Side-chain replacements in a nanobody against a Cytophagia oxidoreductase

The target was an NAD(P)-dependent oxidoreductase from Cytophagia, or possibly one domain of it: MKKNISIYGGGWVGAPLAFKLALAEFEVTVSASSAHKQAKHPNIKVVEFRAEPNMEKGLWDEMNQSEIQIWAIPPRRKKNSEEFYLQILQDWLSVLDEKIVKKIIFLSSTSIYQNVSDIVDEKSAIVETSLMAQAEQLIQASKIPSVTLRLGGLMGGDRFVAKYFSGRRNDGANCPVNYVHKDDVVALCTLTVEKINKGIYNIVAPIHPTKGEVGENDIEKRNMPAGTWDYSQPCLGGKIISGEKITKELKYQFKHPDPMEF

The starting binder was a nanobody (VHH): QVQLQESGGGLVQPGGSLRLSCAASGFTISDYHLYWVRQAPGEGREWVSVITGLEAGKYYADSVKGRFTIARDNVKNTLYLLMDSLKSDDTAVYYCAARGSPNIDGKPKIHWGQGTQVTVSS

Predicted complex (target, then binder):
Amino acid sequence: MKKNISIYGGGWVGAPLAFKLALAEFEVTVSASSAHKQAKHPNIKVVEFRAEPNMEKGLWDEMNQSEIQIWAIPPRRKKNSEEFYLQILQDWLSVLDEKIVKKIIFLSSTSIYQNVSDIVDEKSAIVETSLMAQAEQLIQASKIPSVTLRLGGLMGGDRFVAKYFSGRRNDGANCPVNYVHKDDVVALCTLTVEKINKGIYNIVAPIHPTKGEVGENDIEKRNMPAGTWDYSQPCLGGKIISGEKITKELKYQFKHPDPMEF
Amino acid sequence: QVQLQESGGGLVQPGGSLRLSCAASGFTISDYHLYWVRQAPGEGREWVSVITGLEAGKYYADSVKGRFTIARDNVKNTLYLLMDSLKSDDTAVYYCAARGSPNIDGKPKIHWGQGTQVTVSS
């Protein structure tokens, strides 16, 4: 029997991740605000759970007993949600027993990086005051070994490129994109469970077309209303984020290396 | 002048091998993402393989993975596609393409070759 895994957030990434891990014979507990969205499998237990600040510690008991803890809950968009997000993370970390929990996997974001017109990797400067930088600091201060996965702009399924640009005025036409397909995120998270014990890794597709190029291409391909693009403005601070560290370490071949083909 | 010129196509039996070349002139390929794309009769263009400019990562469509190998020679300024275990479904015109690094002043430059025919037939 493989190790037990808890996934906090059975949403767009968390649900397919839980299913892939269950197919790999892991015992998976996944949190969801509603159980109806999770694919059924004998190795998946769905727990109705919503992380809130200052929860009673006993309410974590169904989730915090697994050897591998995966945090896939994104920050909420409401005002003051940043303060609550950090409090929830601190509460969660305080109820993890290092005699039981052997690894944390934290889903972070490449938005943490400073906007520079350069190639950016995991050693590059971050915006230290950003929500995600503060969240990563909490995770990295834990006694439990942690892996931080900084995800690019997530695409795939019902998050297709044209959805965000069709029929509207769009900024940054000349800026390179740093997108990643959901299939690759799920695959790399699955490999991380078995093969990476600690560290910080970018997960980003290796090809970075401009936003205007990928947007116009996907809109045309899907026969959707045109967007409005201003190609007269140069891209200032258009970073290109390298995902080479994780792909070399895991010898991983991207399933979707080019956002033009998403 | 910027130019990509494919060569090495031809007629081959199923199970055979071919090596395609794509010679570049007027620009240096080392900074470019380099593609092989194919088009069968009556079909749309199908992405086959890409080698990335900076990290030289090699990626393949599922239909060719394990059978085709992409490579580049920066000294000769030439992209290659080694095709093994060829099938009738591989019959197509094969194009190379080069996509430049981000262009902060405009759209990225993409350069296309004229294509070379590969025919796999008994």

The site consisted mostly of target loops, with Ile207 and several prolines offering nonpolar surface among the acidic Glu213, Glu244 and Asp258. The binder's His33, Val50 and Thr52 gathered around Ile207, its framework Trp47 lay against target Pro257, and CDR3 reached target Pro176, Thr210 and Glu213. Numbering runs sequentially along each chain and follows no antibody scheme. All structures and effects on binding were computed predictions, and none was measured.

1. The first candidate combined Arg99→Tyr and Ile104→Val in CDR3. Arg99 had formed a salt bridge with target Glu213, while Ile104 only grazed target Pro234 and Cys235. In a word, predicted binding was worse, and the starting design remained the baseline. The candidate could not be placed reliably on the target. Loss of the charge pair was a plausible cause, though the shorter side chain at 104 may have contributed.

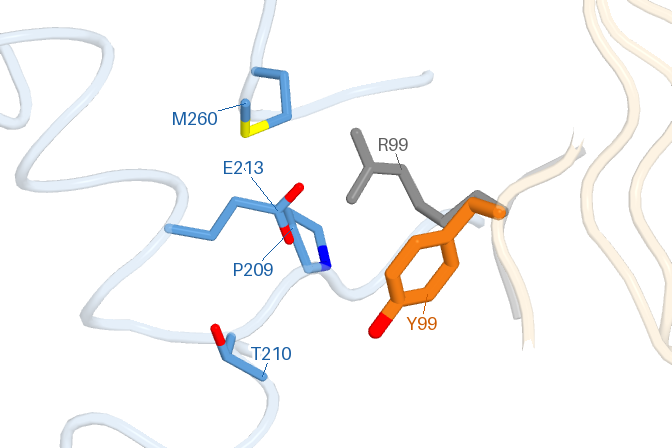
Arg99→Tyr superposed near target Pro209, Thr210 and Glu213, with the old side chain gray, the new one orange and target residues blue. These views use one predicted model apiece and draw its polar contacts as dashes; the text follows the consensus of the predictions, so the two can differ.

2. Thr52→Trp came with Arg99→Leu. Thr52, in CDR2, had rested against target Ile207, and Arg99 had paired with target Glu213. With these replacements applied, predicted binding went down. No dependable binding mode emerged. An indole may have been too bulky beside Ile207, and leucine could not keep the salt bridge, but the two effects were not separated.

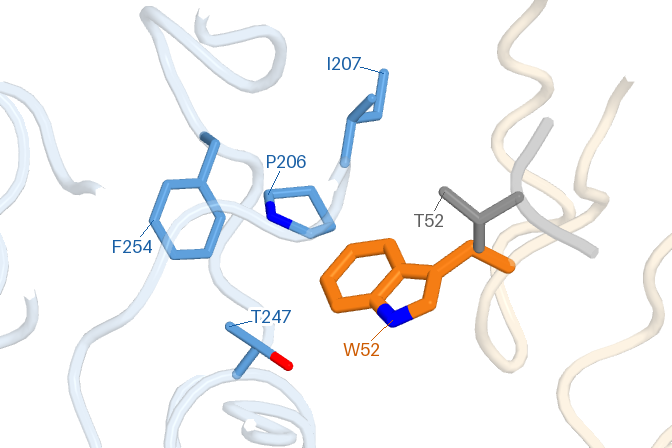
Thr52→Trp beside target Pro206, Ile207, Thr247 and Phe254.

3. Glu55→Asn in CDR2 was paired with Gly106→Asn in CDR3. Glu55 had lain against target Glu244, acid beside acid, while Gly106 had no consistent partner. As for this pair, modelled binding suffered, and the docking was uncertain. Removing a like charge might have been expected to help, so either the glutamate offered something useful or the loss of glycine outweighed any relief.

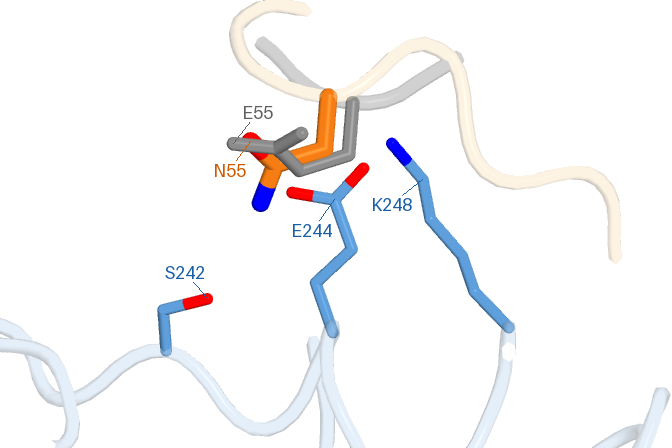
Glu55→Asn near target Ser242, Glu244 and Lys248.

4. Arg99→Gly and Gly106→Pro removed the side chain that paired with target Glu213 and stiffened a position with no regular contact. On the binder, they brought computed binding below the baseline, without a trustworthy pose. The missing salt bridge was again a suspect, although both replacements could also have altered the shape of CDR3.

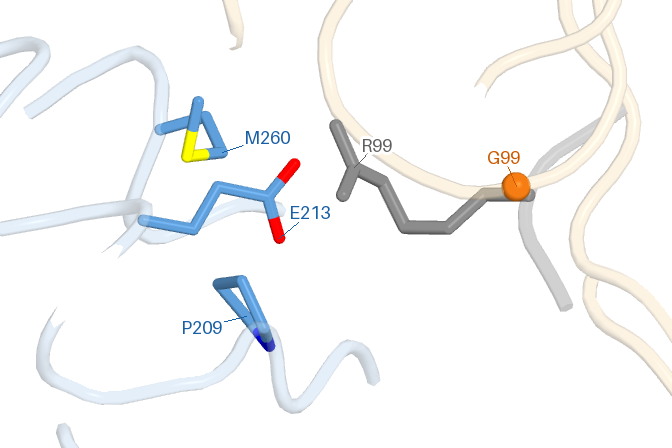
Arg99→Gly superposed near target Pro209, Glu213 and Met260.

5. Glu55→Trp, on its own, put a large aromatic group where the acid had adjoined target Glu244. The one-word summary of the prediction was worse. The complex was too uncertain to read new contacts from. Removing the charge was evidently not enough, and I suspect that the indole fitted poorly at this polar patch.

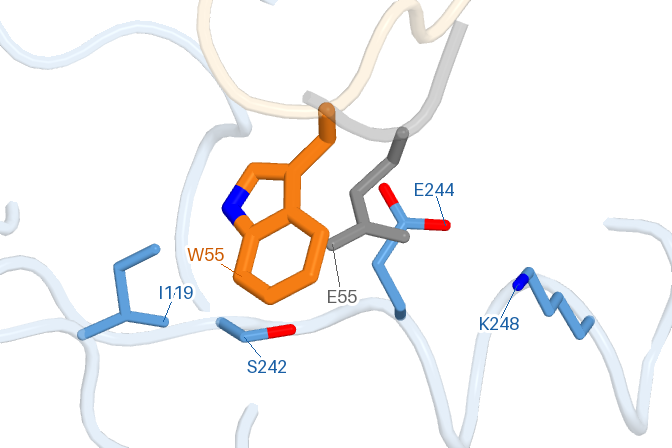
Glu55→Trp with target Ile119, Ser242, Glu244 and Lys248.

6. Lys58→Ala in CDR2 accompanied Ile104→Trp in CDR3. Both old residues had made only glancing contact, Lys58 with target Gln253 and Ile104 with target Pro234 and Cys235. When these were applied, predicted binding went up, and the candidate became the baseline. Ala58 made a backbone hydrogen bond to Gln253. Trp104 settled against target Ser117, Gly238 and Ile240, hydrogen-bonded to the Gly238 backbone, and formed a main-chain hydrogen bond with the backbone of Cys235. The indole probably reached loop surface that isoleucine could not, though its share of the gain was not isolated from that of Ala58.

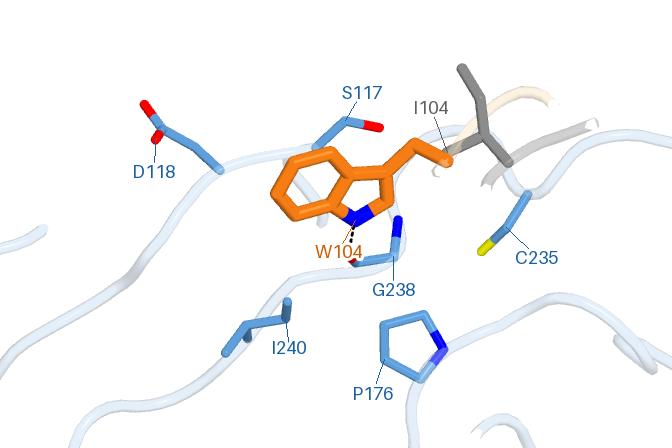
Ile104→Trp among target Ser117, Asp118, Pro176, Cys235, Gly238 and Ile240.

7. Tyr35→Arg and Tyr59→Asn exchanged two aromatic residues. Tyr35, in CDR1, had touched target Ile207 and Asp258 and hydrogen-bonded to the latter. Tyr59, in CDR2, had lain across target Pro206, Gln253, Phe254 and Pro257. Here, expected binding suffered badly, and no credible pose was found. Any attraction between arginine and Asp258 apparently failed to make up for the lost rings.

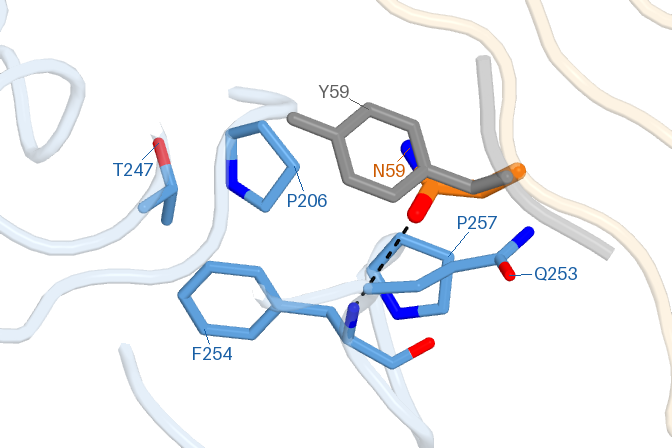
Tyr59→Asn facing target Pro206, Gln253, Phe254 and Pro257.

8. Tyr35→Leu and Arg99→Asn changed the residues that had hydrogen-bonded to target Asp258 and paired with target Glu213, respectively. Together they left predicted binding far below the baseline, with the binder's position unresolved. Leucine has no hydroxyl, and asparagine is short and neutral, so both target carboxylates probably lost their partners.

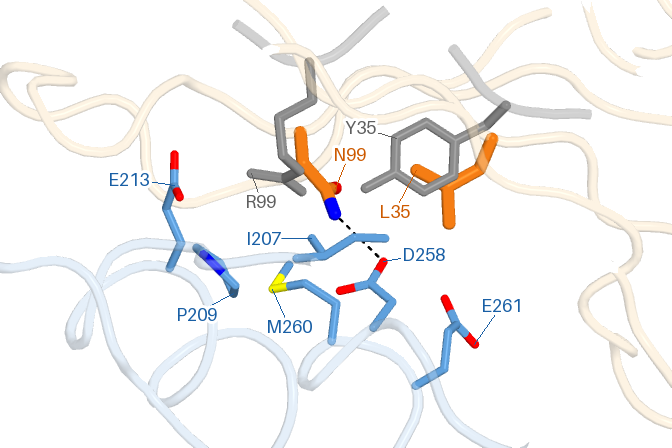
Arg99→Asn and Tyr35→Leu near target Ile207, Glu213 and Asp258.

9. Pro108→Tyr replaced a CDR3 proline that had sat against target Thr210 and Glu213. Put in a word, the computed result was worse. There was no reliable arrangement to inspect, but the compact proline may have both fitted this surface and shaped the loop in a way tyrosine could not.

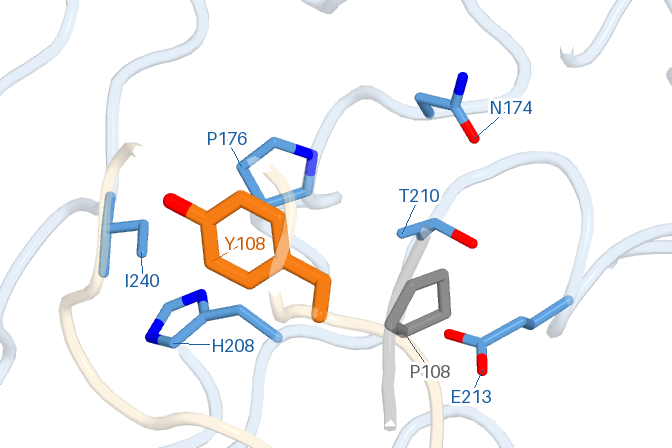
Pro108→Tyr near target Pro176, His208, Thr210 and Glu213.

10. Pro102→Glu introduced an acid where CDR3 had touched target Pro176 and Ile240. Once it was applied, predicted binding went down sharply, and the binder had no well-defined placement. A likely reason was the cost of stripping water from a carboxylate next to nonpolar side chains.

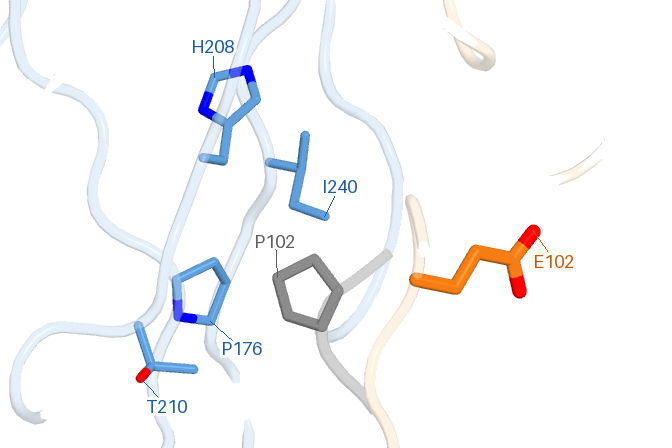
Pro102→Glu superposed near target Pro176, His208, Thr210 and Ile240.

11. Tyr35→Phe kept the ring of the residue that contacted target Ile207 and hydrogen-bonded to target Asp258, deleting only its hydroxyl. For this replacement, modelled binding suffered severely, and no convincing complex emerged. So large a loss from a single oxygen suggested that the hydrogen bond to Asp258 was an anchor of the interface.

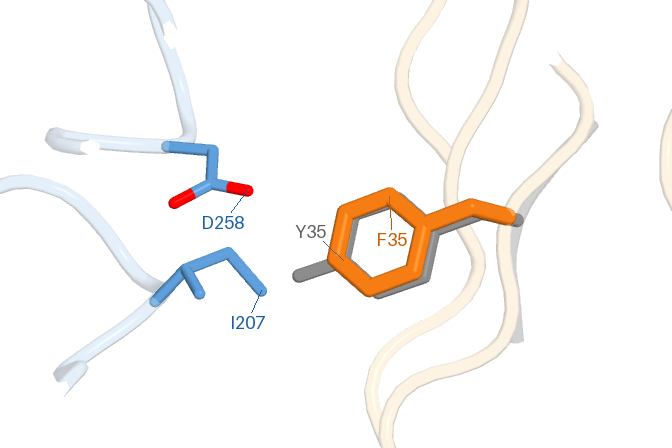
Tyr35→Phe beside target Ile207 and Asp258.

12. Glu55→His and Tyr59→Lys altered the CDR2 acid next to target Glu244 and the ring covering target Pro206, Gln253, Phe254 and Pro257. On the binder, the pair put computed binding far below the baseline and left the docking in doubt. A flexible, charged lysine was probably a poor substitute on that largely nonpolar patch, although His55 may have shared the blame.

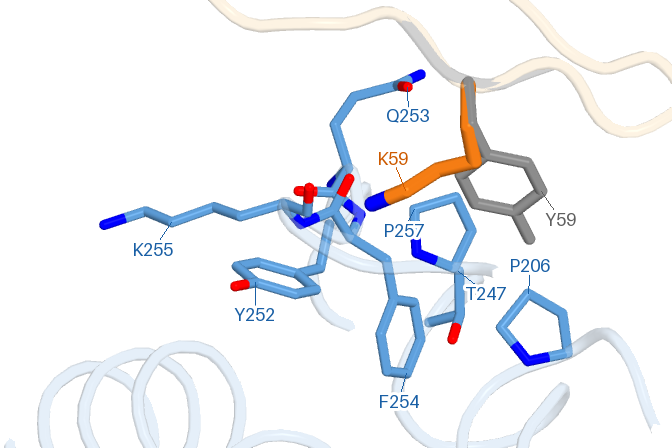
Tyr59→Lys superposed near target Pro206, Gln253, Phe254 and Pro257.

13. Tyr59→Trp enlarged the ring on that same patch, while Pro102→Gln placed an amide where proline had met target Pro176 and Ile240. The prediction, in short, was much worse. Without a believable pose, I could not tell whether the indole was too large, the glutamine too polar, or both.

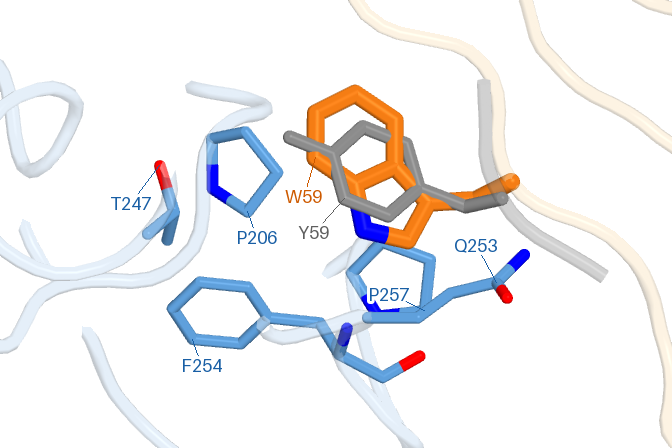
Tyr59→Trp with target Pro206, Gln253, Phe254 and Pro257.

14. Pro102→Val put a small, branched hydrocarbon at the position that had contacted target Pro176 and Ile240. With it applied, predicted binding went up, and this became the baseline. Val102 retained the Ile240 contact but not that with Pro176, and elsewhere binder Glu55 now touched and hydrogen-bonded to target Ser242. Unlike glutamate or glutamine, valine kept the position compact and nonpolar, and releasing the proline ring may have let the binder settle differently.

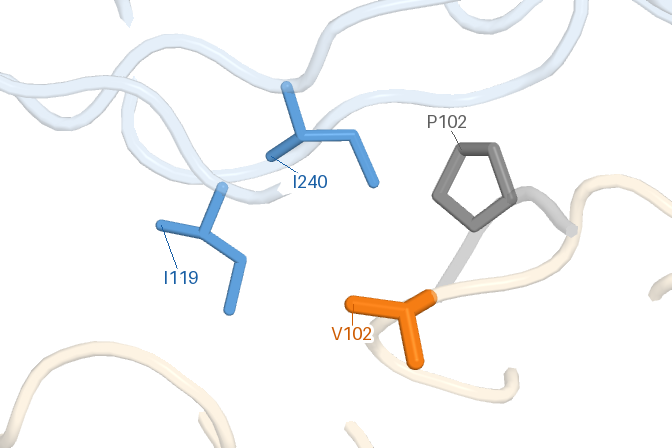
Pro102→Val superposed near target Ile119 and Ile240.

15. Gly100→Glu and Gly106→Arg added charged side chains to CDR3. Gly100 had made no lasting contact, and Gly106 had just brushed target Asn174. As for these two, predicted binding improved, and both were carried forward. Glu100 still had no regular target partner, and Arg106 only skimmed Asn174, so the contacts did not explain the gain.

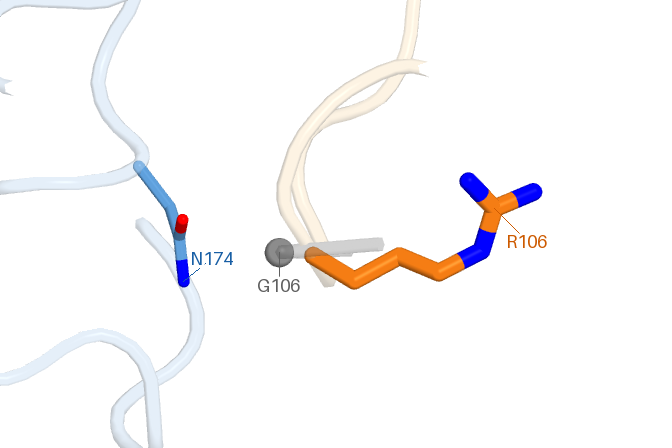
Gly106→Arg beside target Asn174.

That candidate was the best overall, carrying Lys58→Ala, Gly100→Glu, Pro102→Val, Ile104→Trp and Gly106→Arg. Its predicted binding was far better than that of the starting design, although the modelled interface was only moderately certain.

Its sequence was: QVQLQESGGGLVQPGGSLRLSCAASGFTISDYHLYWVRQAPGEGREWVSVITGLEAGAYYADSVKGRFTIARDNVKNTLYLLMDSLKSDDTAVYYCAARESVNWDRKPKIHWGQGTQVTVSS

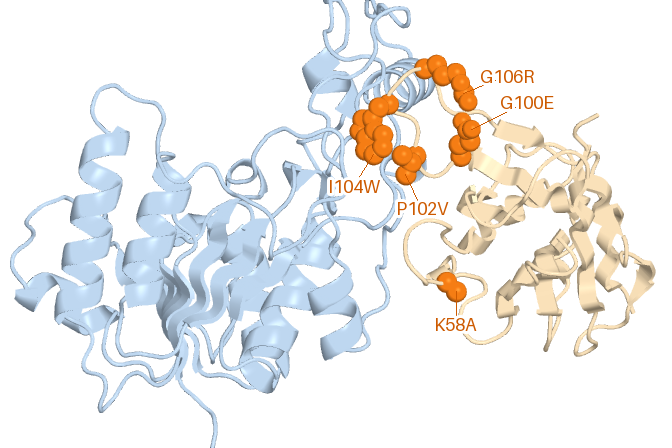
The whole final complex, with the target pale blue, the binder pale orange and side chains that differ from the start as orange spheres.

Taken together, the predictions favored a binder that supplied partners for the target's acids. The clearest case was Tyr35, whose hydroxyl met target Asp258. Arg99 opposite target Glu213 also seemed worth keeping, though it was never replaced alone. In the final model, the unchanged binder Lys107 formed a further salt bridge with target Glu216.

Around these polar contacts, the favored design kept His33, Val50 and Thr52 on target Ile207, Tyr59 across the patch around target Phe254, and Pro108 against target Thr210. CDR3 did best with a small nonpolar valine at 102 and a tryptophan at 104, both next to target Ile240, with the tryptophan also bonding to the backbone of the target loop. Trp104 and Ala58 were supported only as a pair, as were Glu100 and Arg106.

The predictions argued against removing the hydroxyl at binder position 35, placing an acid at 102, or putting bulky aromatics at 55 or 108. Every candidate that replaced Tyr59 also fared far worse, always alongside another change. Even Glu55, despite its like-charged neighbor on the target, was best left in place among the options tried.